The target is a HicB-like antitoxin domain-containing protein from the Microgenomates group. Its binding site spans a set of strands, the adjoining loops and one face of a helix. The binder is a nanobody, numbered sequentially along its chain rather than by an antibody scheme.

Target sequence: MSKTPPRLTDKFQIQKKRVILDTMKTNILKYNVIIKKEDKYFVAYVPTLGISDFGKSLEEAKKNVKAAITVHVEGLIKTKSEVPPPDNEDFYISQAEITINKNPKFAY

Starting nanobody: QVQLVESGGGLVQPGGRLRLSCAASGFETNRPLVQWYRQSPGTERELVAAIALSGGHTDYGDSVKGRFTISRDNAKTTVYLEMNSLKPEDTATYYCSAFQPLDKYWGRGTQVTVSS

Here is the predicted structure of the unmutated complex.
């Protein structure tokens, strides 16, 4: 009996497993987030998606933008739109300090 | 060119209503954050309201909570500030600002005067 589960249910079980795997399959998508403190807010920007959010703290901004990314990507999937590919490559930001002997004119 | 144009300011009696608009041009479709500020002569600019266009998250200054509502149109090209229960202390020049993407841009302002 267990060796020969119902033949229709075998096909259904296989398809159900594939559907379950598809629907339960967790896709981990990573998008780079740039956060800048501006006045009383932390503004979080997602370059690849062109979306942002904000918070009154770094952690709140991170939380809010993560939720915004999720809603945005789910919306694209729901409408069968293309989803911008995730940011899989390593990305580094640093600062370089220089000393110059002249007074620069800054472009504002 | 990025441009922000405020409109809808004017003279109104205390307890009245006013709707400000902030029309944006030259911006990308998904602007990250739009804010309303106000300033009276001799004071610093005060944050009034903020909206994240992507997620719809909003925030308000304490002095306007419950009276003002920030919103956006369906195309996300115009942001509104609905001002209810206006008080004389709401008299100020109201400025719209927006980020693209992390550079902040300002409008020229629109005057709101609440007089008894």

All structures and changes in binding described here come from prediction, and none has been measured. Each trial applies several swaps to the template, meaning the best design so far, and is judged against it.

In the starting model, CDR1 lies against target S52 and F54, and CDR2 covers target I51 through F54 and reaches Y41 and K56. CDR3 rests on target I34, K36, E38, V43 and Y45, while framework residues meet target D39 and Y41.

Trial 1 combines L33G in CDR1 with K104R in CDR3, and the modelled interaction gets weaker. In the template, binder L33 packs against target F54 and binder K104 lies against target E38. The variant cannot be placed reliably, so its contacts are unknown. Arginine keeps the positive charge, which makes the loss of leucine's hydrophobic side chain the likelier cause.

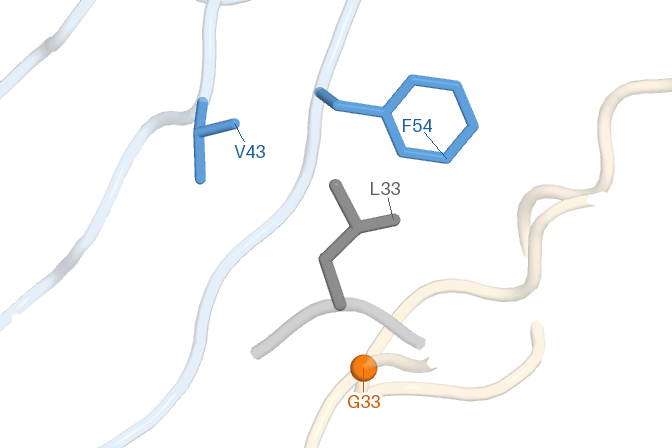
L33G laid onto the earlier pose near target V43 and F54, with the old side chain gray, the new one orange and target residues blue. These views use one predicted model apiece and draw its polar contacts as dashes; only those that persist from model to model count as bonds in the text.

Trial 2 makes N30Q and P32K in CDR1 and D59T in CDR2. The set is computed to be unfavorable, and no dependable pose emerges. Binder N30 only grazes target G50, but P32 packs on target S52 and forms a backbone hydrogen bond with it. Binder D59 hydrogen-bonds to target Y41 and pairs with K56. Threonine cannot form that salt bridge, which may account for part of the decline.

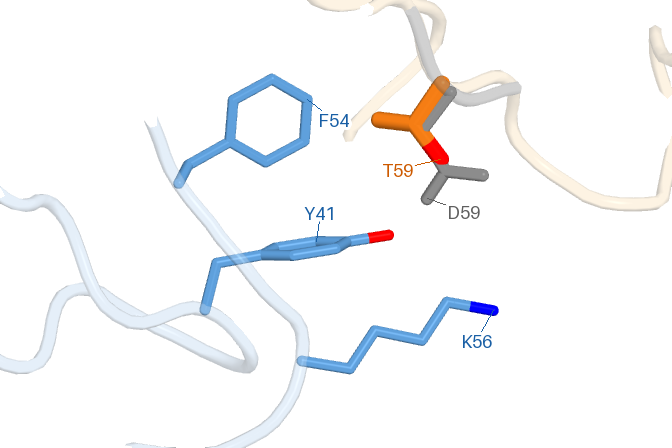
D59T beside target Y41, F54 and K56.

Trial 3 brings S54V in CDR2 together with P101R and K104R in CDR3, and the modelled interaction gets stronger. Valine gives up serine's hydrogen bond to the backbone of target S52, but packs on target A68 as well as I51, a nonpolar patch that suits it. Binder R104 forms a salt bridge with target E38, and R101 takes over proline's place on target Y45. Binder L102 loses its backbone hydrogen bond to target K36. The new packing and charge pair plausibly outweigh the losses, and all three swaps enter the template.

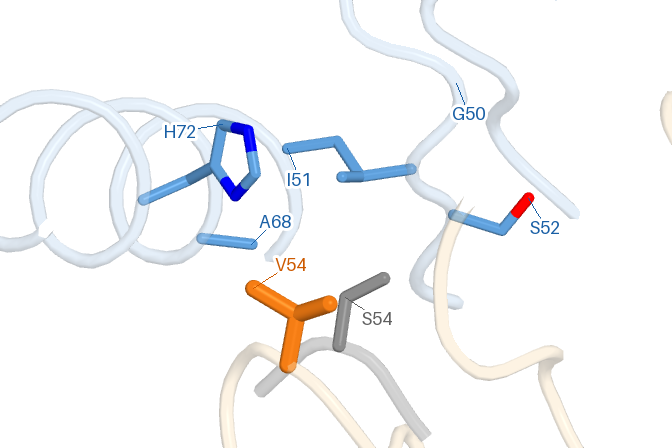
S54V among target I51, S52, A68 and H72.

In trial 4, I51W and D59Y in CDR2 accompany F99I in CDR3. They are expected to hurt badly, and the model finds no convincing placement. Binder I51 hardly reaches target F54, while F99 packs on target E38 and V43. Tyrosine at 59 removes the charge that pairs with target K56, and two bulky aromatics may crowd CDR2.

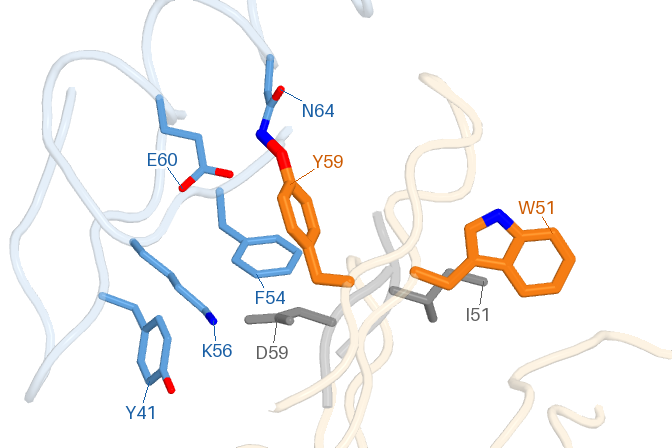
D59Y and I51W near target Y41, F54 and K56.

Trial 5 pairs H57R in CDR2 with Q100L in CDR3, a combination computed to be favorable. Arginine keeps histidine's contacts with target F54 and N64, apart from a hydrogen bond to the F54 backbone, and adds a salt bridge with target D53. Elsewhere, binder N30 settles on target G50, and the backbone of binder R31 hydrogen-bonds to that of target G50 and S52, as neighboring strands do. Position 100 makes no lasting contact either way, so arginine is the more plausible contributor. Both swaps are carried forward.

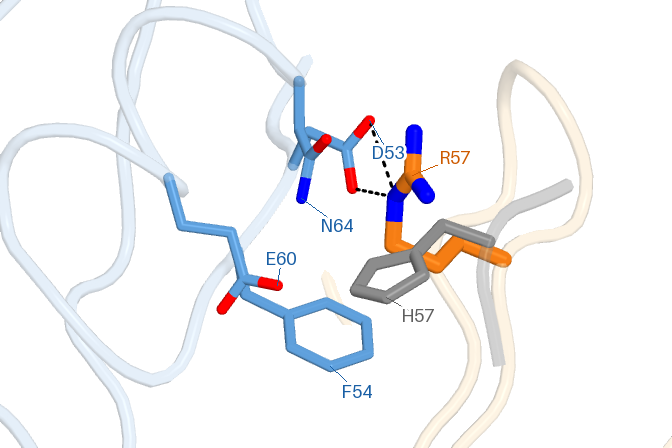
H57R with target D53, F54 and N64.

With A50M in CDR2 and R101I in CDR3, trial 6 gives a weaker modelled interaction. Methionine adds target F54 to alanine's contact with Y41, and isoleucine still packs on target Y45. However, binder R31 loses its backbone bond to target S52, and binder L47 and D59 lose their contacts with target K40. The larger residue at 50 may nudge the partners out of register.

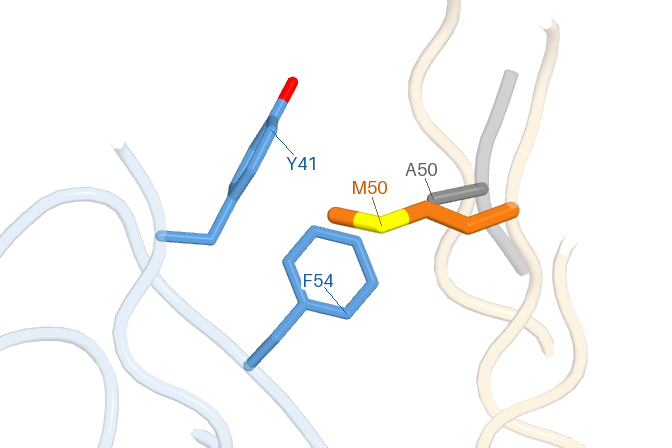
A50M against target Y41 and F54.

Trial 7 tries R57H, R101W and R104K, which together are expected to hurt. Histidine hydrogen-bonds to target D53 and N64 but lacks arginine's salt bridge. Tryptophan covers target Y45 and P47, and lysine still pairs with target E38. Binder Y37 also loses its hydrogen bond to target D39. The missing charge pair at 57 is a reasonable suspect, and the broader aromatic contact does not rescue the design.

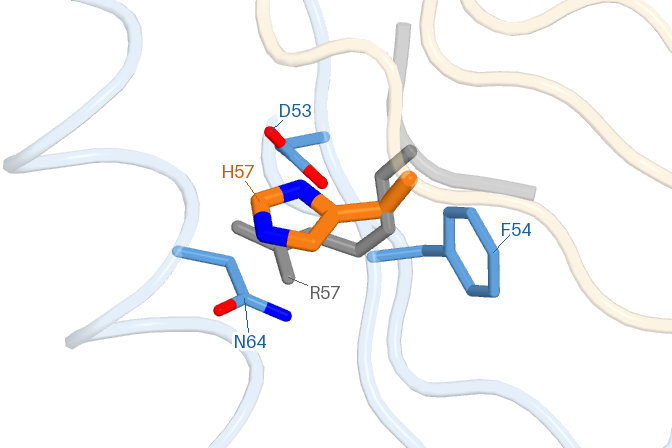
R57H next to target D53, F54 and N64.

Trial 8 shortens two side chains with N30S and R101G, and the result is computed to be unfavorable. Where asparagine packs on target G50 and arginine on target Y45, their replacements make only glancing contact. Binder F99 also comes away from target K36, and binder K65 sits near the like-charged target K56. Thinner packing in both loops probably contributes.

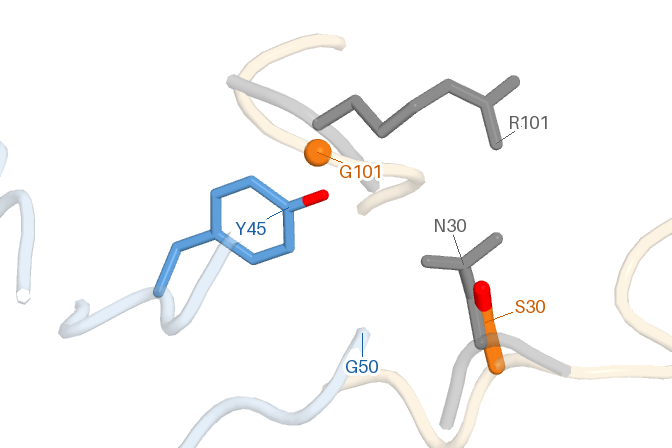
N30S and R101G with target G50 and Y45.

Trial 9 introduces A50N and T58V in CDR2 and L102M in CDR3. The modelled interaction gets weaker. Methionine packs on target I34 and Y45 as leucine does, and position 58 stays marginal, but asparagine at 50 trades target Y41 for F54. As in trial 6, binder R31 loses its bond to target S52, and binder L47 and D59 lose target K40. The repeat suggests that position 50 is best kept small.

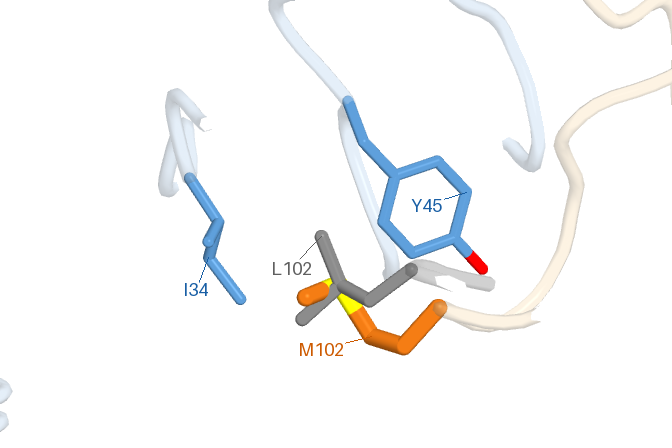
L102M against target I34 and Y45.

The swaps of trial 10, A52S and R57H in CDR2, are computed to be strongly unfavorable. Serine keeps alanine's packing on target D53 and F54 and adds a hydrogen bond to D53, while histidine again gives up the salt bridge to that residue. Binder R31 loses its bond to target S52, D59 its pairing with target K40, and F99 its contact with target K36. The drop exceeds that of trial 7, hinting that a hydroxyl fits poorly at 52, though the accompanying swaps differ.

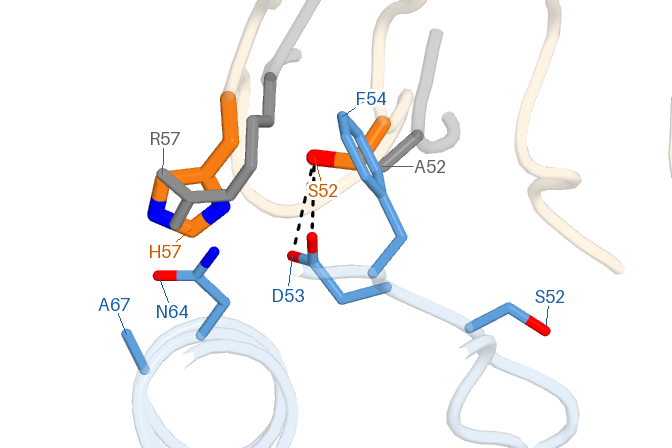
R57H and A52S around target D53, F54 and N64.

Trial 11 applies N30Y, R57E and D59G, and the modelled interaction gets much weaker, with no trustworthy pose. Glutamate would put a negative charge where arginine pairs with target D53. Glycine removes the side chain that bridges target K40 and K56 and hydrogen-bonds to Y41. Either could be costly, as could a bulky tyrosine against target G50.

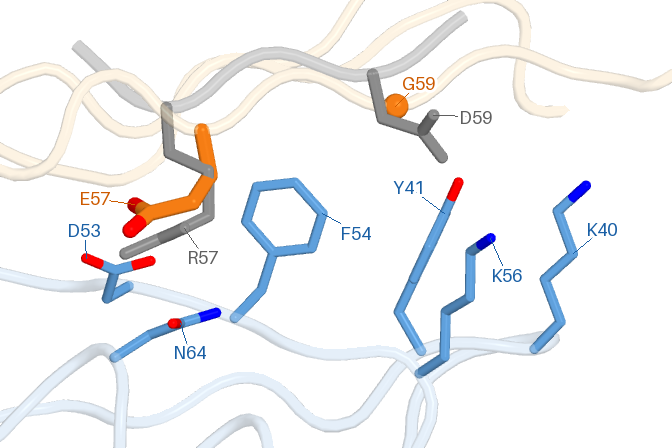
R57E and D59G with target K40, Y41, D53 and K56.

Trial 12 alters CDR1 through R31G and L33P, which are expected to hurt considerably. The backbone bonds from position 31 to target G50 and S52 vanish, and proline packs on target S52 and F54 where leucine meets V43 and F54. The nanobody shifts, gaining contacts with target Y45 and I51 but losing those from binder N30, Y37 and L47. Flexible glycine and rigid proline probably disturb the loop shape needed for backbone pairing.

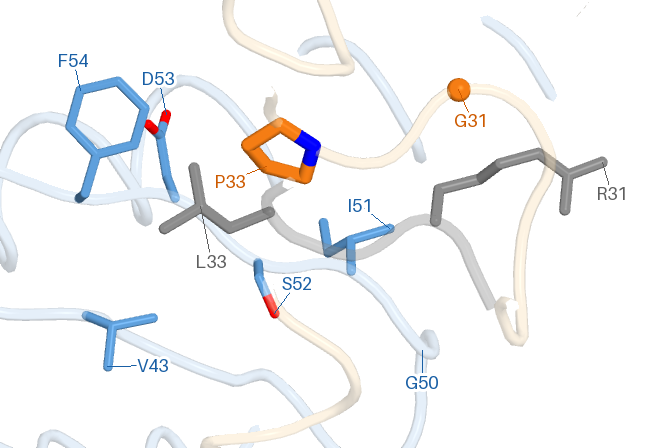
L33P and R31G near target V43, G50, S52 and F54.

Trial 13 makes E28S and L33I in CDR1 and F99L in CDR3, and these are expected to help. Isoleucine leaves target V43 and lies along S52, D53 and F54. Leucine at 99 keeps target E38 and V43 but not K36, and position 28 has no consistent contact before or after. Isoleucine offers hydrophobic bulk and favors an extended backbone, which may suit this strand, although its effect is not isolated. All three swaps join the template.

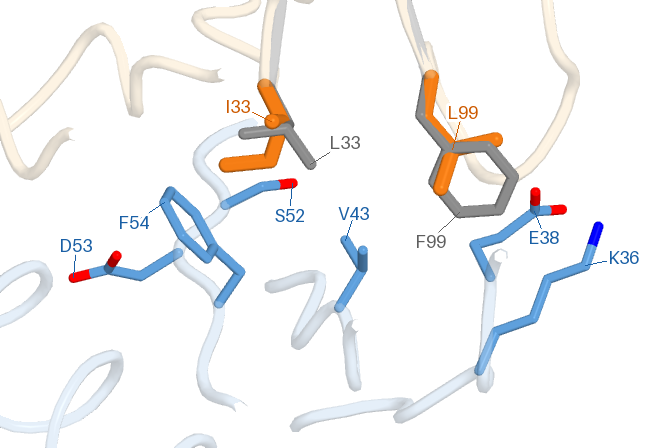
L33I and F99L with target E38, V43, S52, D53 and F54.

After V54T and R104L in trial 14, the modelled interaction is weaker. Threonine packs on target I51 and A68 as valine does, but brings a hydroxyl to a nonpolar patch. Leucine only brushes target E38, and the salt bridge is gone. Either mismatch could explain the result.

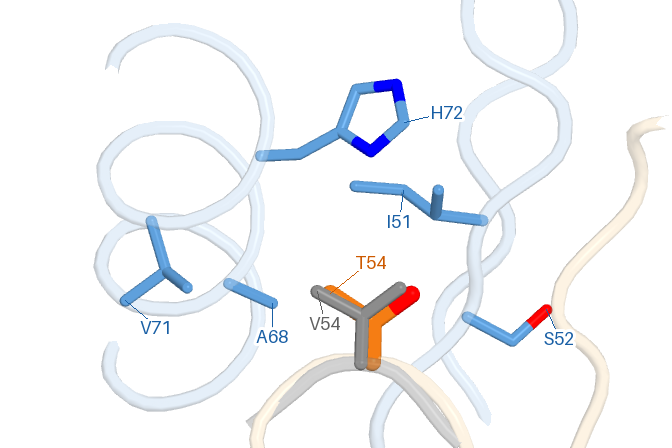
V54T beside target I51, A68, V71 and H72.

Trial 15 changes all three loops with P32G, A52L and L102K. The combination is computed to be highly unfavorable and leaves the pose uncertain. Binder P32 has little contact in this template, though glycine may loosen CDR1. Leucine at 52 may be too large for alanine's space against target D53 and F54. Lysine at 102 would bring a charge to target I34 and Y45, close to the positive K36.

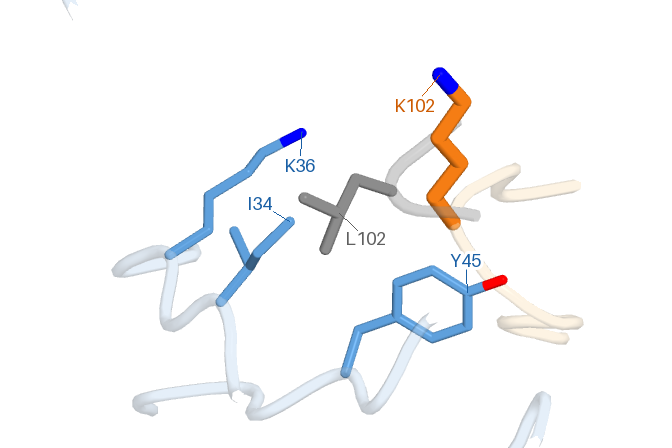
L102K near target I34, K36 and Y45.

In trial 16, R31L, R57S and D59Q make the modelled interaction far weaker. Leucine retains the backbone bond to target G50 but not to S52. Serine hydrogen-bonds to target D53, but loses the salt bridge and the reach to N64. Glutamine packs on target Y41, F54 and K56 without aspartate's salt bridges or hydrogen bond, and binder Y37, L47 and A50 also lose contacts. Neutral polar groups appear to be poor substitutes for these charges.

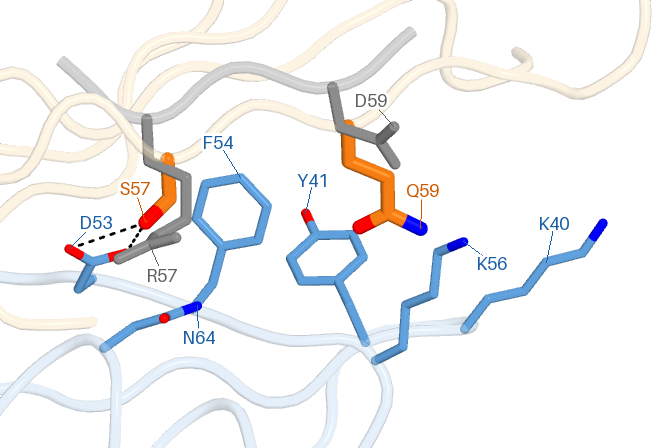
D59Q and R57S with target K40, Y41, D53, K56 and N64.

The best design is the template from trial 13, carrying E28S, L33I, S54V, H57R, F99L, Q100L, P101R and K104R. Its predicted binding is far stronger than that of the start, and its interface is modelled with confidence.

Final nanobody: QVQLVESGGGLVQPGGRLRLSCAASGFSTNRPIVQWYRQSPGTERELVAAIALVGGRTDYGDSVKGRFTISRDNAKTTVYLEMNSLKPEDTATYYCSALLRLDRYWGRGTQVTVSS

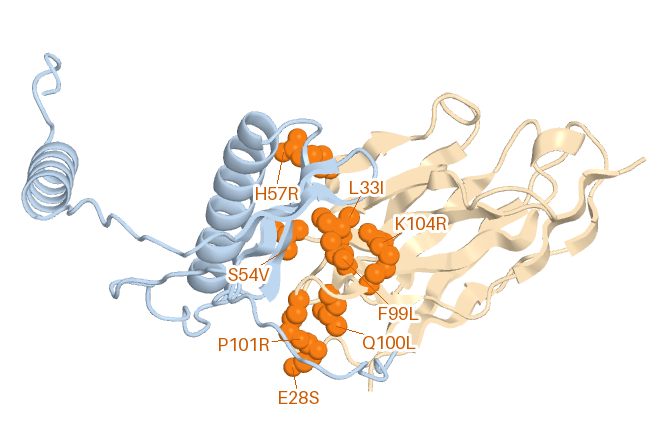
The final complex, with the target pale blue, the binder pale orange and side chains that differ from the start as orange spheres.

Because swaps come in groups, the preferences at single positions remain inferences. The predictions favor matched charges: binder R57 against target D53, binder D59 between target K40 and K56, and a positive residue at binder 104 against target E38. They also favor a CDR1 whose backbone at 31 pairs with target G50 and S52, flanked by N30 and a hydrophobic I33 that packs on target F54.

Around those anchors, the preferred binder residues are small alanines at 50 and 52 against the target's Y41 and F54 surface, and valine at 54 on target I51 and A68. In CDR3, leucines at 99 and 102 cover target V43, I34 and Y45, with arginine at 101 also lying on Y45. Framework Y37 and L47 hold the target's D39 to Y41 stretch. The predictions argue against neutralizing or reversing the paired charges, enlarging positions 50 and 52, and introducing glycine or proline at 31 or 33.